Designing a minibinder against a SIMPL domain-containing protein from Bacillales

The binder covers a surface of this SIMPL domain-containing protein where a helix lies beside an exposed β-strand. In the starting design, a 92-residue minibinder, the first helix rests against both, while the second strand pairs with the target strand through backbone hydrogen bonds.

Target sequence: MYYSYPGYQNMGFRQPNDQAKLNRLTVTGEGSVSAVPDQAMITIGVITENMNLSTAQKENAAKTSSVINALMSLGISQQDIQTSSYRIEPQYNYENGQQTFRGYRVEHQLQVTVKDISKTGQVIDQAVASGANSVSSIQFTVSNPDAFYNQALTAAIQNAQQKAVSMARALQVTLQPVPIVVQELSQPLPPTPVPFQAATLAQGAGTPIQPGENKITATVKIEYTYS

Starting binder: DDDDDDDDDDDDRLRGVIETPNIDYEIFEEIMFEFAELLEEFGRYVVFYVKGNGDYIDFEYEFRGPDGEDREEFERKFERVVEEVKEIVEDR

All structures and binding changes here are computed by a model, not measured. Each mutant is made from the parent, the best design so far. Residues belong to the binder unless marked as the target's.

1. Would E40H/V47F/V50Q count as affinity maturation? Prediction: No, it erodes affinity severely. In the parent, E40 rests against target L53, V47 meets target E89, and V50 pairs its backbone with target Y86. The mutant cannot be placed reliably on the target, and no single edit can be blamed.

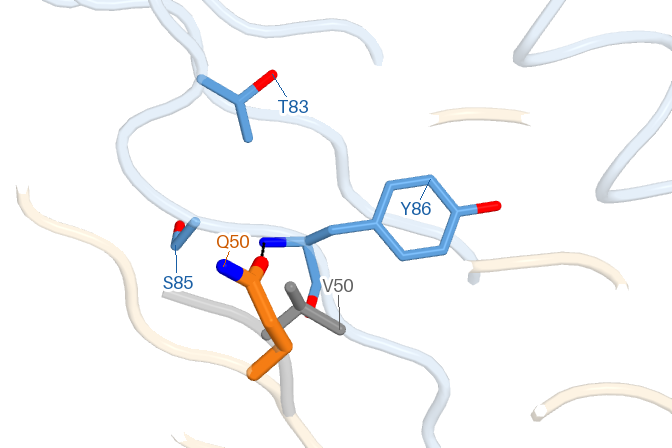
V50Q near target T83, S85 and Y86, with the old side chain gray, the new one orange and target residues blue. Dashes in these pictures mark polar contacts in a single prediction; the text counts only contacts that most of the models share.

2. With D24E, is binding tightened or loosened? Prediction: Seemingly neither. The loop residue D24 hydrogen-bonds to target Q78, whereas the longer glutamate only grazes it. That bond appears to contribute little, and the parent stays.

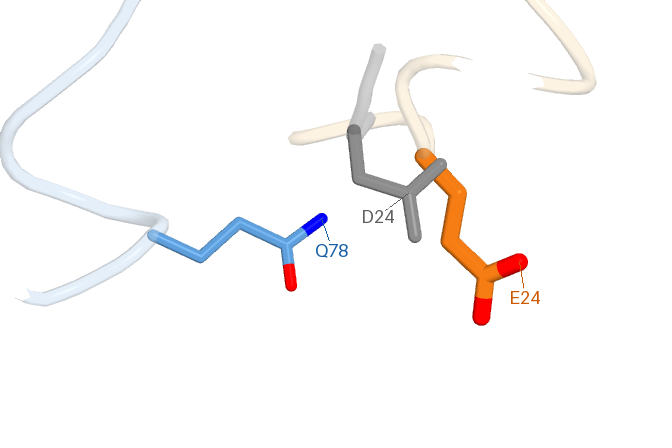
D24E beside target Q78.

3. Is E40P an upgrade over the parent for binding? Prediction: No, it is a large downgrade. E40 lies in the first helix against target L53, and with proline no dependable binding arrangement emerges. Proline lacks the backbone NH that helical hydrogen bonding needs, so it probably distorts this segment.

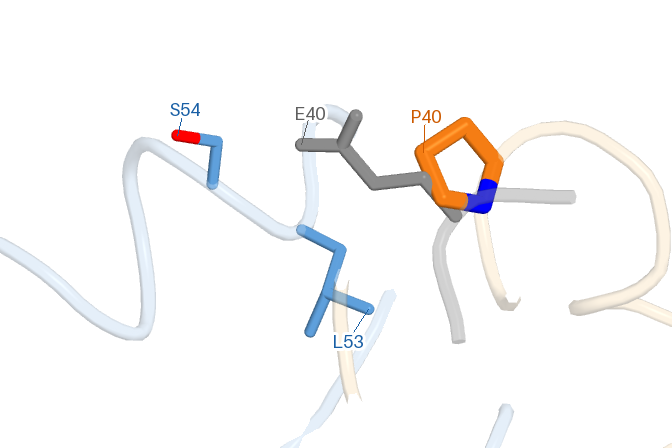
E40P beside target L53 and S54.

4. Would L39I tighten or loosen the grip on the target? Prediction: Tighten it. L39, in the first helix, hardly reaches target L53 and I88, while isoleucine settles against both. Its branch near the backbone seems to fit this hydrophobic patch better. Elsewhere, M32 gains a backbone hydrogen bond to target Q57, F33 meets that same residue, and the R44 backbone bonds to target Y92. L39I is carried forward.

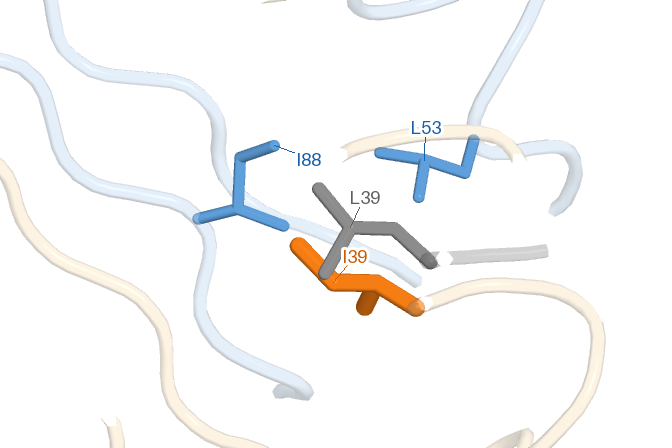
L39I with target L53 and I88.

5. What is the verdict on A36E: a help, a hindrance or neither for binding? Prediction: A hindrance. The small helix residue A36 lightly brushes target L53, Q57 and I88. Glutamate presses against target S54 and Q57 and hydrogen-bonds to the serine, but the bond from M32 to target Q57 disappears. The added bulk or charge may unsettle the helix enough to outweigh the new contacts.

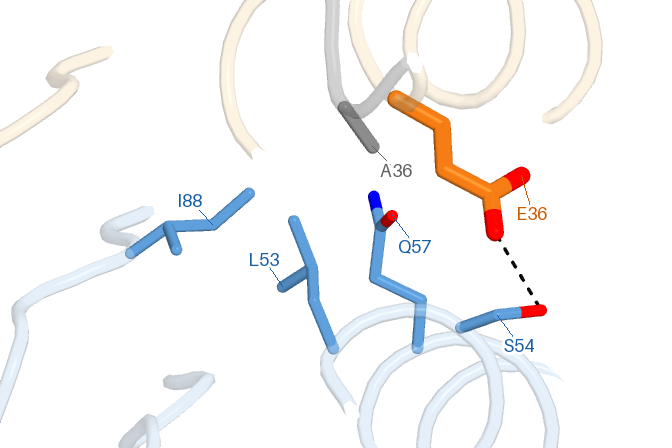
A36E among target L53, S54, Q57 and I88.

6. Would N22S/E40A/F48Y mature affinity? Prediction: No, affinity falls steeply. In the parent, the loop residue N22 skims target Q82, E40 contacts target L53, and F48 meets target I88 through both packing and backbone pairing. The mutant has no trustworthy placement, so contacts cannot show which edit matters.

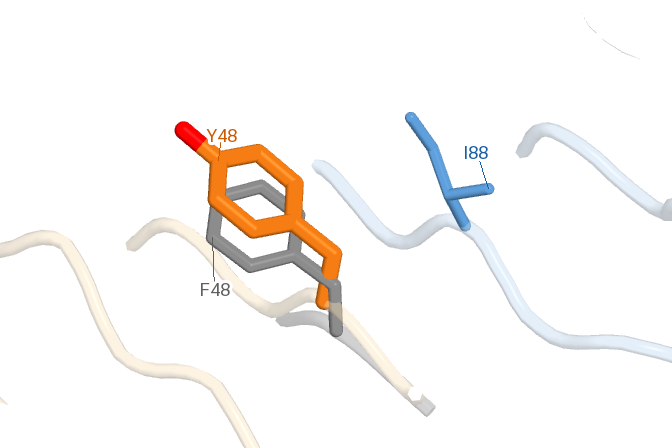
F48Y beside target I88.

7. With E29G/F33I/F48W, is binding tightened or loosened? Prediction: Greatly loosened, by the look of it. The parent sets E29 against target A61, F33 against target Q57 and K58, and F48 against target I88. No convincing complex forms with the mutant. Glycine may weaken the helix and tryptophan may crowd the strand, but neither is tested alone.

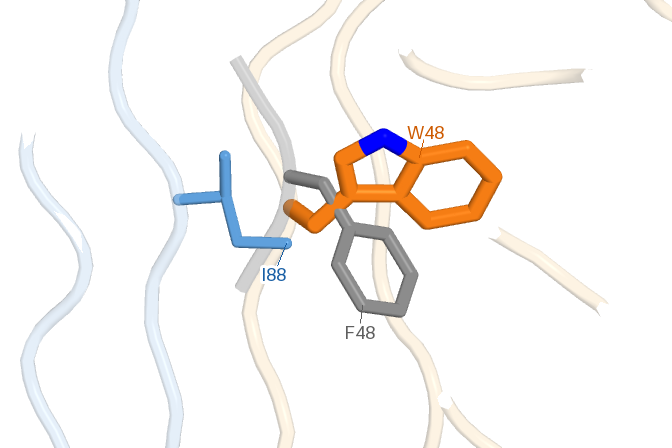
F48W beside target I88.

8. Is Y25K/R44P/V50I an upgrade for binding? Prediction: No, it is a major downgrade. Y25, in the first helix, nestles among target T64, S65, I68 and H108 and hydrogen-bonds to the backbone of target A61. Lysine offers only a hydrogen bond to target S65, and E29, M32 and F33 lose contacts too. P44 keeps the bond to target Y92 but leaves target F101, while I50 preserves the strand pairing. Loss of the aromatic ring is a plausible cause, though it is not isolated.

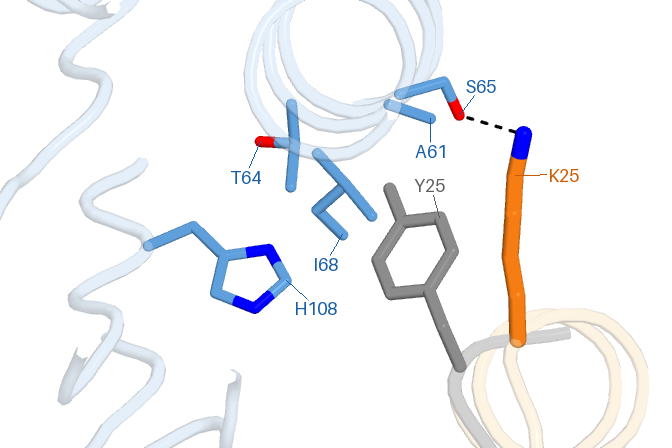
Y25K among target A61, T64, S65, I68 and H108.

9. Would Y25Q/G43F/K51L tighten or loosen the grip? Prediction: Loosen it considerably. Of the tyrosine's contacts, Q25 retains only target I68. In the loop, F43 adds packing against target F101 and Y104, while strand position 51 stays peripheral. The result again suggests that the ring at 25 matters, although the other edits may share the blame.

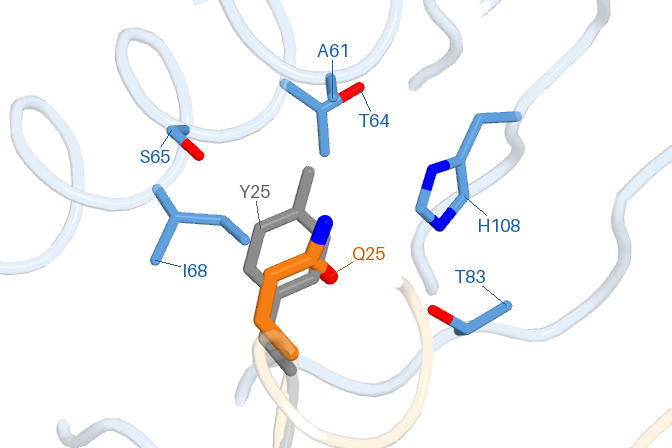
Y25Q among target A61, T64, S65, I68, T83 and H108.

10. Is F28K a help, a hindrance or neither for binding? Prediction: A serious hindrance. From the first helix, F28 lies against target T83, Y86 and H108. Lysine trades that packing for a hydrogen bond to target Q82, and Y25 loses its bond to target A61. A flexible, charged chain is probably a poor substitute for a flat ring in this partly aromatic site.

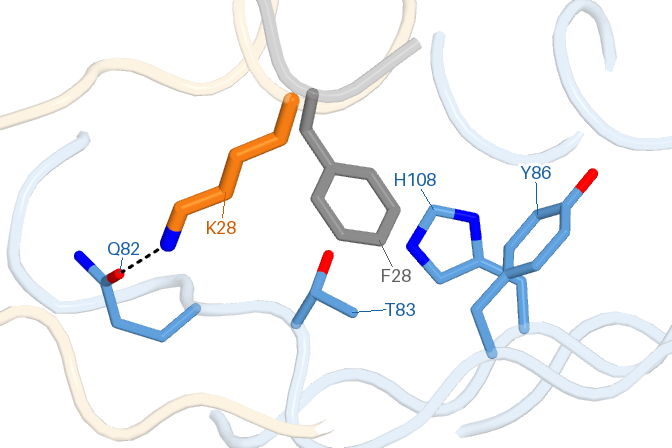
F28K with target Q82, T83, Y86 and H108.

11. Would G52N be considered an affinity-maturing edit? Prediction: Yes, it matures affinity. G52, in the second strand, makes scant contact with target T83 and S84. Asparagine hydrogen-bonds to the backbone of target T83, rests on target S84 and pairs with it backbone to backbone. The gain likely comes from extending the pairing between the strands. G52N joins L39I in the parent.

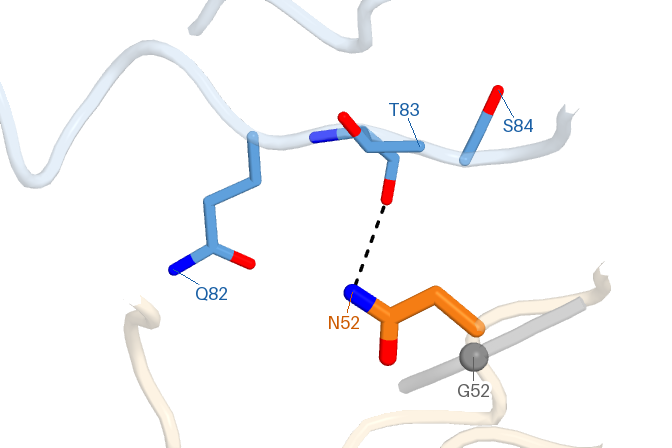
G52N with target Q82, T83 and S84.

12. Does E40D leave binding tighter or looser? Prediction: Seemingly neither. Aspartate sits against target L53 as glutamate does, so a shorter acidic side chain appears sufficient at this helix position. The parent keeps E40.

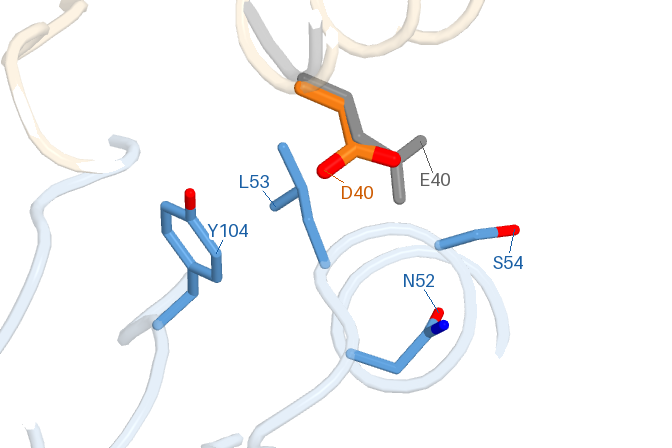
E40D near target N52, L53, S54 and Y104.

13. Is E29D/R44V/V47F an upgrade over the parent for binding? Prediction: No, it is a steep downgrade. D29 scarcely reaches target A61, and V44 gives up the arginine's contacts with target Y92 and F101. F47 touches target R87 as well as E89, but farther along the strand V50 loses its packing and N52 its hydrogen bonds. The edits together may shift how the binder sits.

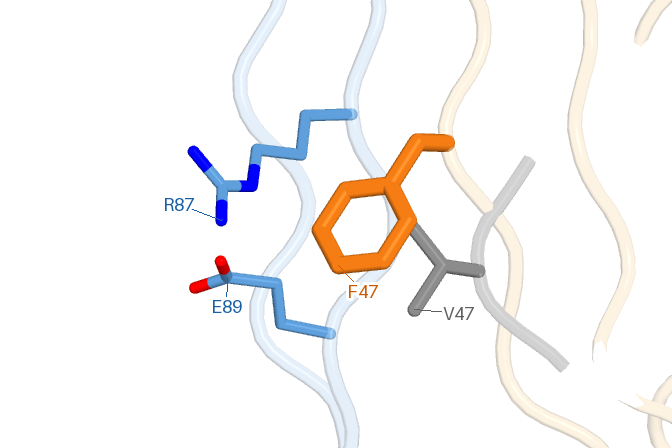
V47F near target R87 and E89, with the old binder laid onto the new pose.

14. Would I23V/M32A/F48Y tighten or loosen the grip? Prediction: Tighten it. Y48 keeps the packing and backbone pairing with target I88 and also reaches target Y86. A32 retains methionine's contacts with target Q57 and Y86, and the loop residue V23 just brushes target Q82. E29 gains contact with target H108, while Y25 and F28 shed some packing. The smaller residue at 32 might make room for the tyrosine, which fares differently in the company of mutant 6's edits, but credit cannot be divided. All three edits enter the parent.

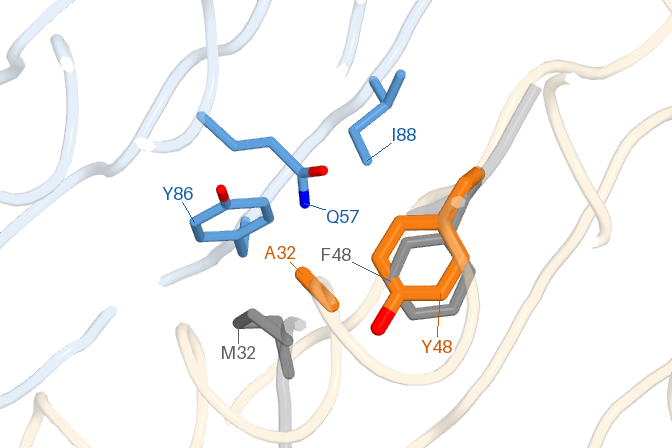
F48Y and M32A with target Q57, Y86 and I88.

15. What is the verdict on V50A for binding: help, hindrance or neither? Prediction: Neither, really. Alanine maintains the backbone bond to target Y86, which seems to be this strand position's main job. F28, A36 and E40 pick up packing without a clear benefit, and V50 stays.

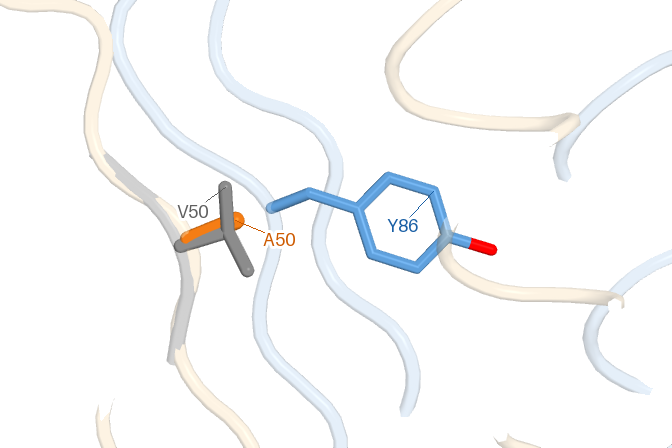
V50A beside target Y86.

16. Would R44P/Y49D/V85I count as affinity maturation? Prediction: No, it erodes affinity. P44 holds on to target Y92 but loses target F101. D49 forms a salt bridge with target R87 but lacks the tyrosine's contact with target S85, and Y48 slips off target Y86. Position 85 in the binder's second helix makes no lasting contact either way. The lost packing may outweigh the new charge pair.

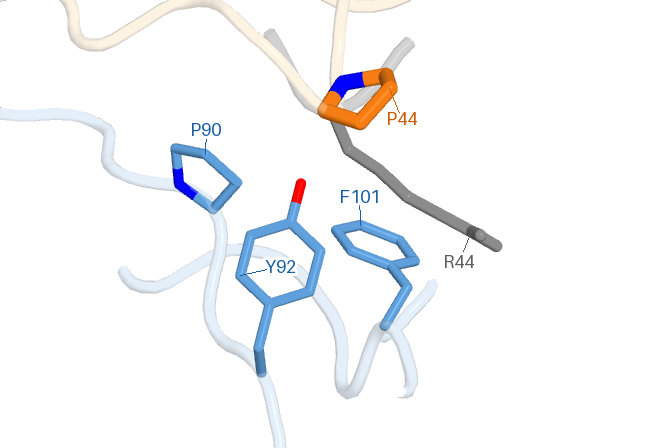
R44P near target P90, Y92 and F101.

The best design overall is mutant 14, which carries I23V/M32A/L39I/F48Y/G52N. Its predicted binding is far better than the starting design's, and its interface is modelled with confidence.

Final binder: DDDDDDDDDDDDRLRGVIETPNVDYEIFEEIAFEFAELIEEFGRYVVYYVKNNGDYIDFEYEFRGPDGEDREEFERKFERVVEEVKEIVEDR

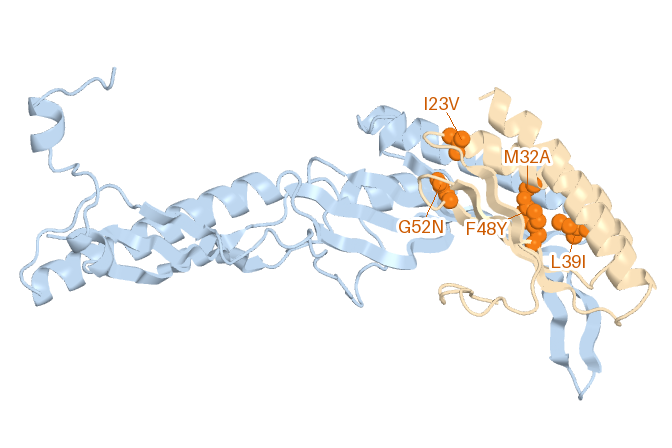
The final complex, with the target pale blue, the binder pale orange and side chains that differ from the start as orange spheres.

The predictions favor a binder strand that pairs with target S84, Y86 and I88 through positions 52, 50 and 48. Asparagine suits 52, and valine or alanine serves at 50. In the best design, tyrosines at 48 and 49 cover the target strand, and R64 forms a salt bridge with target E89.

On the helix, they favor aromatic rings at 28 and probably 25, alanine over glutamate at 36, and isoleucine at 39 against target L53, with either acidic residue at 40. In the loop, arginine at 44 reaches target Y92 and F101, though its replacements are tested only alongside other edits. The predictions argue against proline at helix position 40, and against giving up aromatic packing for a new hydrogen bond or salt bridge.